The starting design is a nanobody against a DUF6894 domain-containing protein from Bradyrhizobium.

Target: MPRYYFHYRDGSSIFEDVVGEVFADASLAIQHATKIARELVRGGEPTNAAIVVVEGGQHLFEVPLGEQGD

Starting nanobody: QVQLQESGGGLVQAGGSLRLSCTYSGQTRSVSGVGWFRQAPGKERETVATIERYRGRTQYADAVKGRFTISRDNAKDTVYLEMNSLKPEDTAVYYCASRSIFRSSGEFDNWGQGTQVTVSS

The predicted pose of the binder on its target:
């Protein structure tokens, strides 16, 4: 199963997830990133930040914290 | 990596008070929350209290509500647990742990080594 990384982007700064987590597919990884983003908003992180989902060095998806009502 | 160090444990009489401190260092920007946990001999480790780094929302185990207070000082990268009205059943090794911005709630991924709290009757 692929390993996905959930980097945190805050404006021009990126904080890299060096551990990652394994998911069966990108859809499950994106669901997990959405859960992280929702919890970060609830915890007071800025809404202009985002979780960036990466697999195999590729940017697959970005979950903005400001879109947590999806 | 984030390193956590607990302090403030010790021996105290029932009804007494202690204040535990947890200082985290290293990649501290990645800390989104901190929790206190405890483990008594022969028991599973349990959540005592958690605090969000920025909004400061707290959660407490029912067994400690009204007696324990978790707080944070973000300028010092430190989280405290004030324990009042201590009971012998509060005797345990107390651990602090942090949740990173890369993980969901309930996934505390960095742990301290623990500090012993012993409450004598």
């Amino acid at each position: 199963m692929p390993r996905y990384y959930f980097h945190y982007r805050d404006g021009s700064s990126i904080f890299e997830d060096v551990v990652g987590e394994v998911f069966a597919d990108a859809s499950l990884a994106i669901q997990h990133a959405t859960k992280i983003a929702r919890e970060l908003v609830r915890g007071g992180e800025p809404t202009n930040a985002a979780i960036v989902v990466v697999e195999g060095g590729q940017h697959l998806f970005e979950v903005p914290l400001g879109e947590q009502g999806d | 990596q984030v390193q956590l160090q607990e302090s403030g444990g010790g021996l105290v009489q029932a009804g007494g008070s202690l204040r535990l401190s947890c200082t985290y260092s290293g990649q501290t920007r990645s800390v989104s929350g901190v929790g206190w946990f405890r483990q008594a001999p022969g028991k599973e480790r349990e959540t005592v209290a958690t605090i969000e780094r920025y909004r400061g929302r707290t959660q407490y185990a029912d067994a400690v509500k009204g007696r324990f207070t978790i707080s944070r000082d973000n300028a010092k990268d430190t989280v405290y647990l004030e324990m009042n009205s201590l009971k012998p059943e509060d005797t345990a090794v107390y651990y602090c742990a942090s949740r990173s911005i890369f993980r969901s709630s309930g996934e505390f991924d960095n742990w301290g080594q623990g500090t012993q709290v012993t409450v004598s009757s």

All structures and binding effects here are computed, not measured, and could be mistaken. Numbering runs sequentially along each chain and follows no antibody scheme.

All three binder loops meet the target. In CDR1, R29 lies against target Y8 and F15 and pairs with D10 and E45. CDR2 sits at the end of a target helix, around R42 and G43. In CDR3, I101 and F102 cover a largely hydrophobic patch including target Y8, F15 and L40, while R103 reaches the acidic D17 and E21. Each variant is compared with the parent, the best design up to that point.

The first variant combines R57W, F102K and R103G. In the parent, R57 lies against the like-charged target R42, F102 contacts target Y8 and F15 through D17, and R103 forms salt bridges with target D17 and E21. With these substitutions, the binder is predicted to bind less avidly. No reliable pose emerges, and the loss cannot be assigned to any one change.

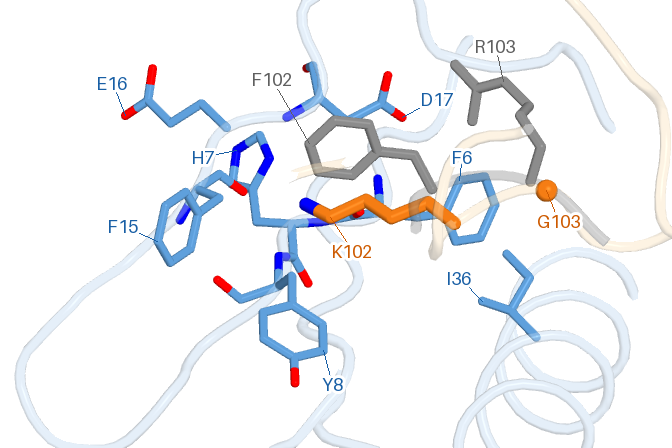
F102K and R103G overlaid on the parent's pose near target Y8, F15 and D17, with old side chains gray, new ones orange and target residues blue. Here and below, any dashes link polar atoms that lie close in one sampled model; the discussion ignores those that don't recur across predictions.

R103L alone replaces the arginine that pairs with target D17 and E21. The predicted outcome is a decline in binding, with no dependable pose. Leucine offers the two carboxylates neither charge nor hydrogen bonds, which probably explains the loss.

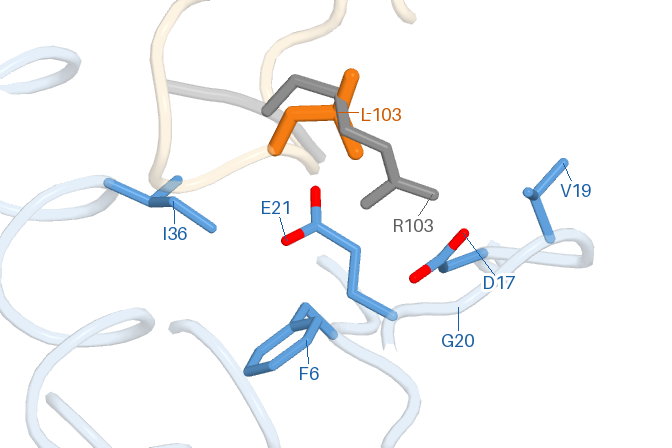
R103L overlaid on the parent's pose, near target D17 and E21.

Q27R changes a CDR1 glutamine that has no steady contact with the target. After this substitution, the predicted affinity is higher, and the variant becomes the parent. R27 lies on target F15 and hydrogen-bonds to the backbone of E16. The pose also shifts, bringing binder S30 onto F15 and loosening R55 from target G43. Arginine's reach and flat, hydrogen-donating tip plausibly suit an aromatic ring beside exposed backbone.

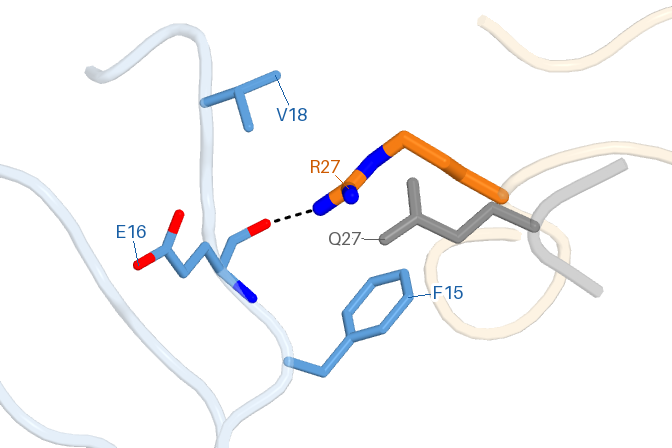
Q27R with target F15, E16 and V18.

F102R replaces a ring that now rests against target F6, F15 and D17, at a position whose backbone hydrogen-bonds to target H32. The computed verdict is a severely impaired binder, which cannot be placed with confidence. A charge is probably costly among these aromatic rings, even with D17 nearby.

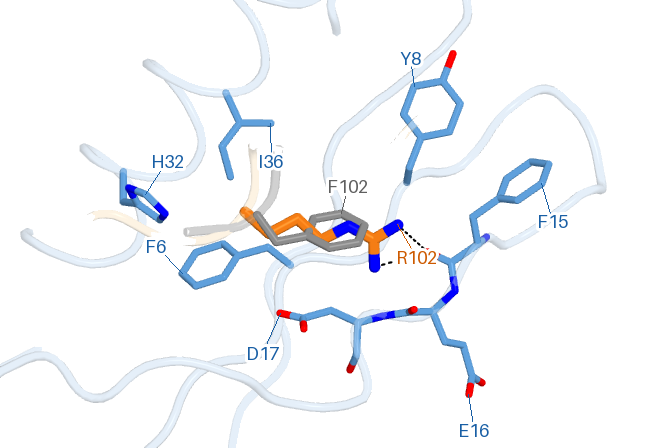
F102R with target F6, F15, D17 and H32.

R103G removes the side chain that bridges target D17 and E21 and touches G20. The substitution greatly weakens predicted binding and leaves the pose uncertain. As with leucine, losing the salt bridges is the likely cause, and glycine may also loosen the loop.

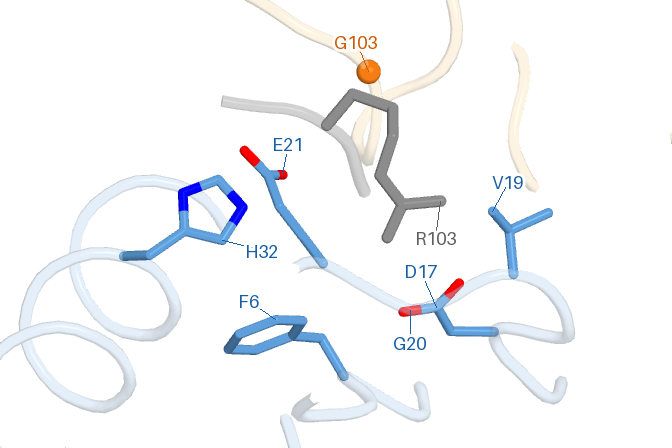
R103G overlaid on the parent's pose, near target D17, G20 and E21.

Y54N, R103Q and S104W come together. Y54 touches target G43, R103 holds its acidic pair, and S104 hydrogen-bonds to target E21 through both side chain and backbone. With all three, the binder is expected to bind far less avidly, and no convincing pose is found. Neutralizing position 103 fits the earlier losses, but the bulky tryptophan or the asparagine could also contribute.

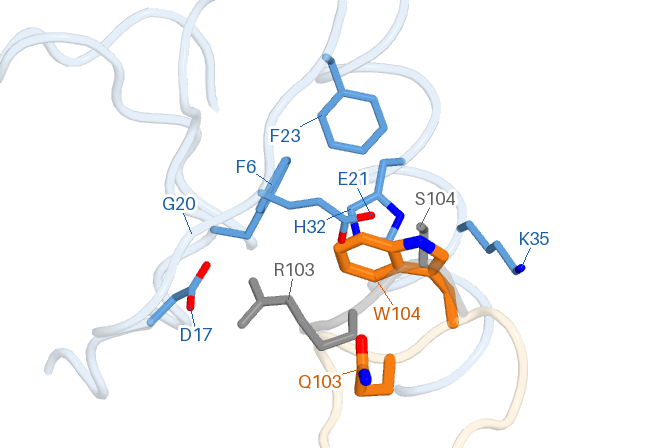
S104W and R103Q overlaid on the parent's pose, near target D17, E21, F23 and H32.

R27K keeps the positive charge of the residue that contacts target F15 and the E16 backbone. The predicted result is a decline. K27 finds no lasting contact, the pose shifts, and binder S30 leaves F15. Charge alone therefore seems unable to reproduce what arginine does here.

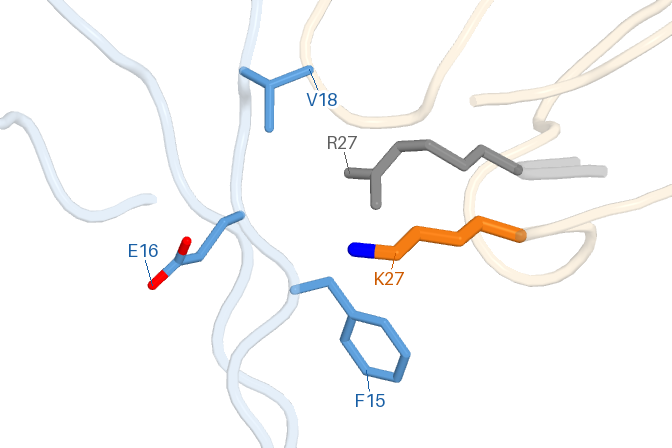
R27K with target F15, E16 and V18.

Y54F removes the hydroxyl from the tyrosine lying against target G43. After this substitution, the modelled affinity is lower. F54 still touches G43 and adds target L40, so the contacts do not explain the drop.

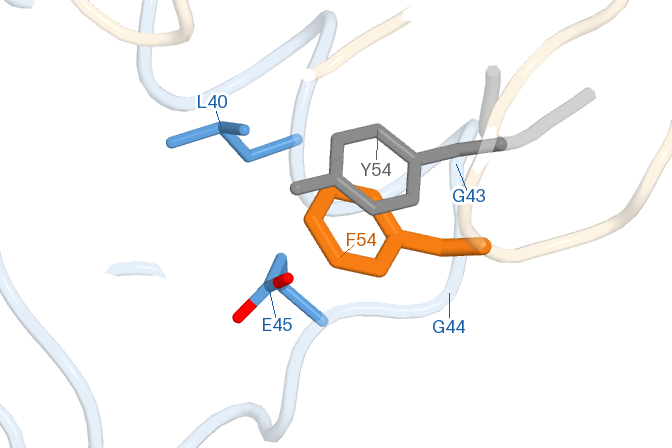
Y54F with target L40, G43 and E45.

I101L alters a CDR3 residue that only grazes target I36 and L40. The predicted verdict is an improved binder, and it becomes the parent. L101 settles against target I36, E39 and L40. Elsewhere, binder R29 gains target L40 and Y54 gains R42, while F102 loses D17. Moving the side chain's branch point outward may let the loop seat better along the helix.

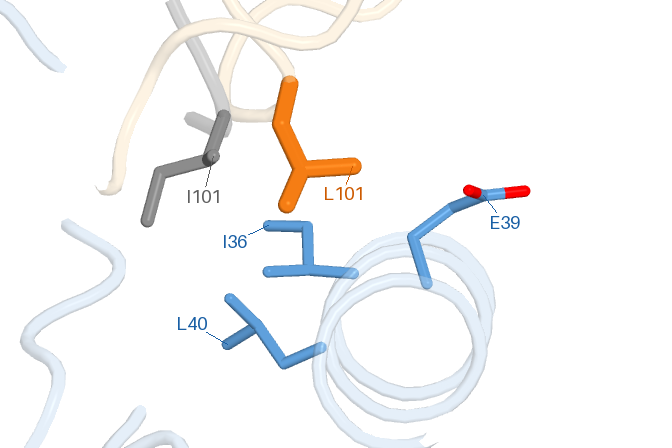
I101L with target I36, E39 and L40.

The next variant carries R27L, R29G and Y54H. R27 contacts target F15 and E16, R29 covers target Y8, F15 and L40 and pairs with E45, and Y54 lies on target R42 and G43. Together the substitutions weaken predicted binding. L27 reaches Y8 and F15 but lacks the hydrogen bond, G29 only brushes L40 and E45, and H54 keeps just R42. Stripping the side chain from position 29 is a plausible cost, though it is not isolated.

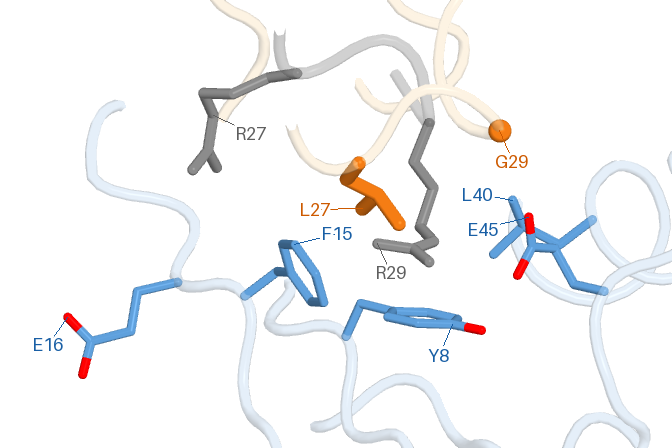
R29G and R27L with target Y8, F15, E16, L40 and E45.

R29L, Y54Q and R55F alter the same R29 and Y54 contacts, along with R55, which now forms a salt bridge with target E39 and lies against R42. With this set, the binder is predicted to bind far less avidly. L29 retains target Y8 and F15, Q54 touches only R42, and F55 has no steady partner. A weaker CDR2 hold on the helix may be responsible, although the lost salt bridge to E45 could matter too.

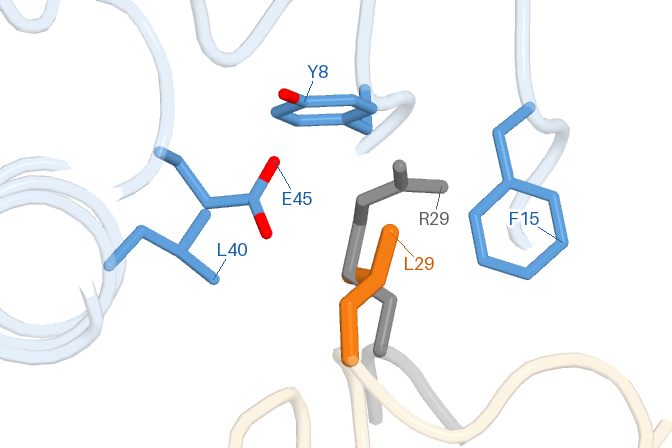
R29L with target Y8, F15, L40 and E45.

Y54H alone puts a smaller ring where tyrosine meets target R42 and G43. The predicted outcome is essentially no change, and the parent stays. H54 keeps both contacts, suggesting that either polar ring can cover this end of the helix.

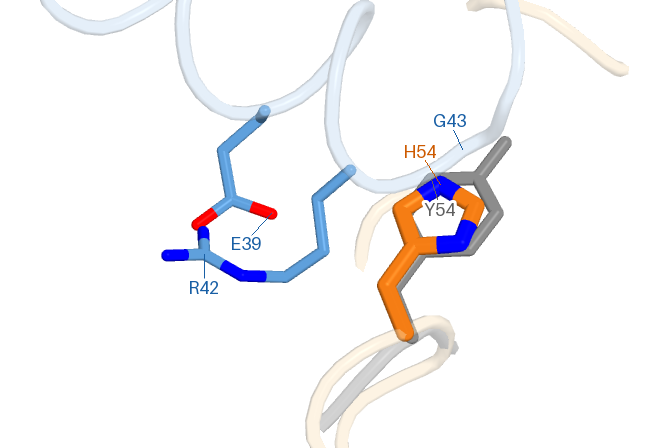
Y54H with target E39, R42 and G43.

R27Q, Y54F and S104T change the residues that contact target F15 and E16, R42 and G43, and E21, respectively. After these substitutions, the computed affinity is about the same, and the parent is retained. Q27 disengages and F54 keeps the tyrosine's contacts, while T104 still hydrogen-bonds to E21 and also rests against target F23 and H32. Since Q27 and F54 each fared worse in earlier backgrounds, the threonine may be compensating.

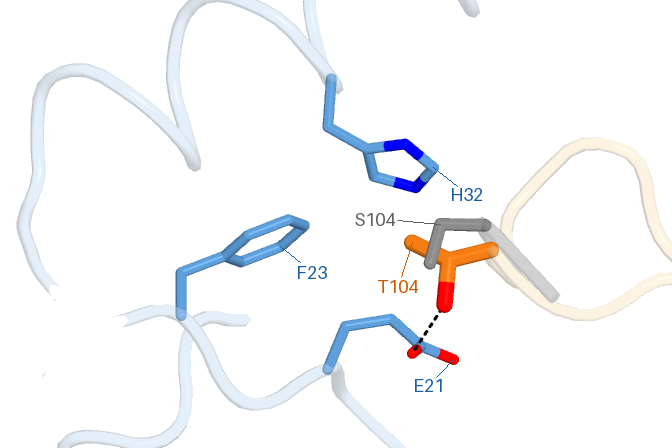
S104T with target E21, F23 and H32.

R27M, Y54S and L101I replace the arginine on target F15 and E16, the tyrosine on target R42 and G43, and the leucine on target I36, E39 and L40. The predicted verdict is an impaired binder. M27 touches target Y8 and F15 without the hydrogen bond, and S54 loses steady contact. I101 keeps all of leucine's partners, so the contacts point more toward positions 27 and 54, without separating them.

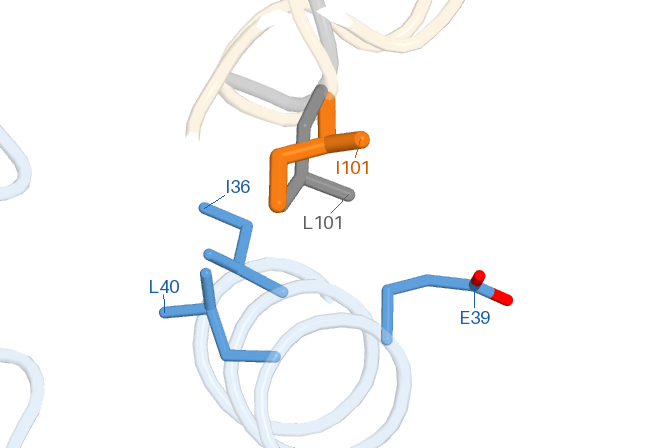
L101I with target I36, E39 and L40.

R29L, Y54H and S104A are combined. R29 spans target Y8, F15, L40 and E45, Y54 covers target R42 and G43, and S104 hydrogen-bonds to target E21. The combination strengthens predicted binding and becomes the parent. L29 touches all four of arginine's partners without the salt bridge, H54 adds target E39, and A104 nestles against target E21 and F23. Binder R103 also gains contact with target V19 and E21. Y54H alone was neutral, so the gain may come from nonpolar packing at 29 or 104, or from the substitutions acting together.

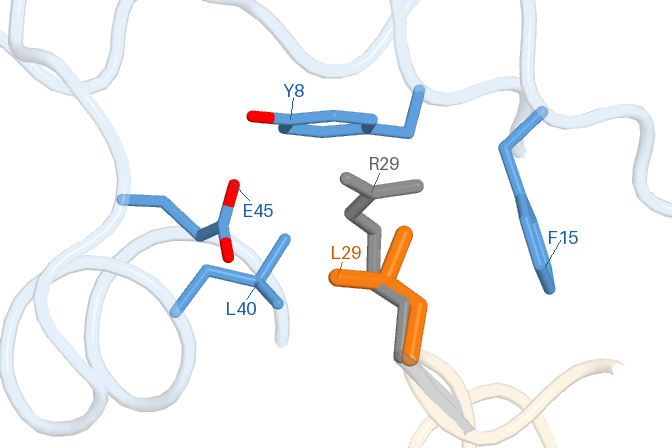
R29L with target Y8, F15, L40 and E45.

F102Y adds a hydroxyl to the ring that sits among target F6, F15 and I36. With it, the binder is expected to bind far less avidly. Y102 keeps I36 and the backbone hydrogen bond to target H32 but loses both phenylalanines, and binder S30 also leaves F15. The pocket probably has little room or tolerance for a polar group.

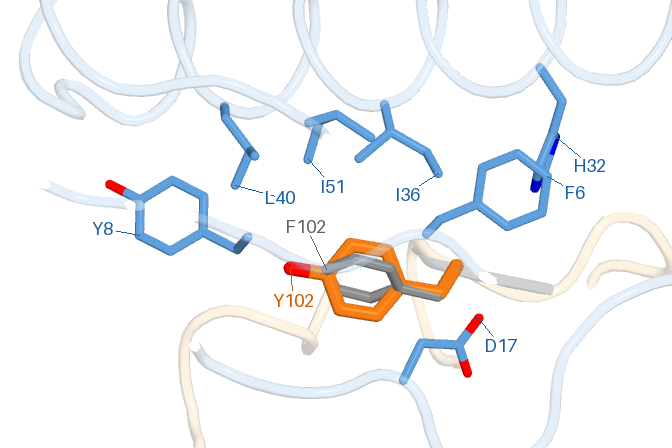
F102Y with target F6, Y8, H32 and I36.

R103K conserves the charge of the arginine that pairs with target D17 and E21 and lies against V19. The predicted outcome is a steep decline. K103 makes only glancing contact with target E21 and H32, and both salt bridges disappear. Arginine's broad guanidinium can probably span the two acids in a way that lysine's single amine cannot.

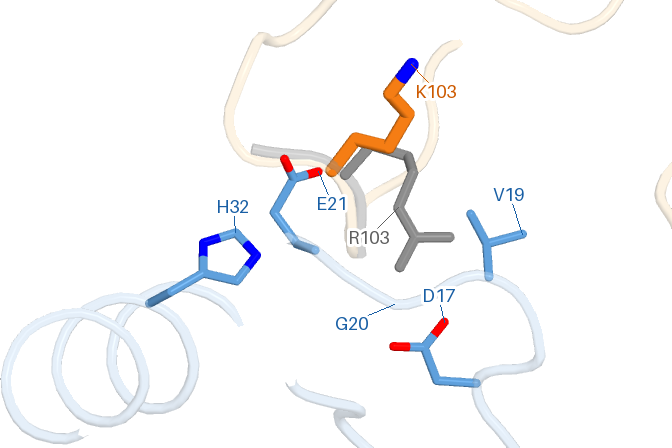
R103K with target D17, V19, E21 and H32.

L101S puts a small polar residue in place of the leucine on target I36, E39 and L40. After this substitution, the predicted affinity is higher, and the variant is carried forward. S101 touches only E39, which binder S32 now also contacts. The contacts do not readily explain the gain. Both leucine and serine lack isoleucine's branch near the backbone, so loop fit may matter more here than hydrophobic bulk.

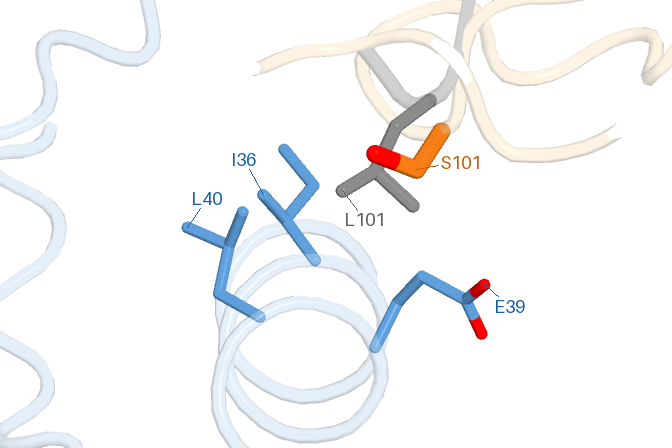
L101S with target I36, E39 and L40.

This last variant is the best overall, carrying Q27R, R29L, Y54H, I101S and S104A relative to the start. It is predicted to bind far better than the starting design, and its interface is modelled with confidence.

Final nanobody: QVQLQESGGGLVQAGGSLRLSCTYSGRTLSVSGVGWFRQAPGKERETVATIERHRGRTQYADAVKGRFTISRDNAKDTVYLEMNSLKPEDTAVYYCASRSSFRASGEFDNWGQGTQVTVSS

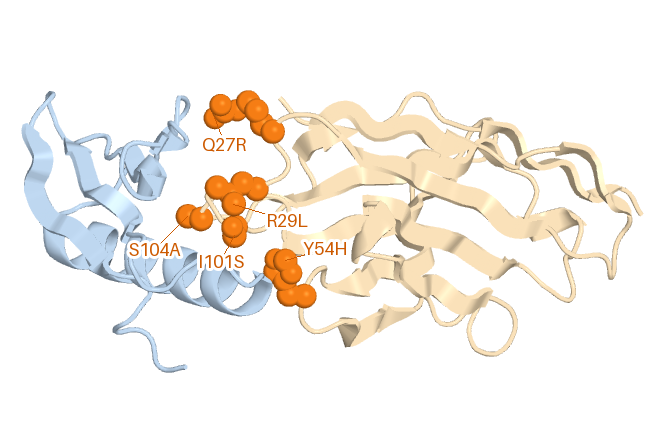
The final complex, with the target pale blue, the binder pale orange and side chains that differ from the start as orange spheres.

The predictions favor two CDR3 anchors above all: phenylalanine at binder position 102, among target F6, F15 and I36, and arginine at 103, spanning target D17 and E21. Beside them, small residues serve well, with serine at 101 against target E39 and alanine at 104 against E21. In CDR1, they favor arginine at 27 for target F15 and the E16 backbone, and leucine at 29 over target Y8, F15 and L40, though that leucine was only tried alongside other changes. In CDR2, histidine or tyrosine at 54 suits target R42 and G43, and R55 is best kept, on the limited evidence of one combined variant.

The predictions argue against a charge or hydroxyl at 102, any of the replacements tried at 103, and lysine as a stand-in for arginine at 27. Glycine at 29, non-aromatic residues at 54 and tryptophan at 104 also warrant caution, although each appears only in combinations.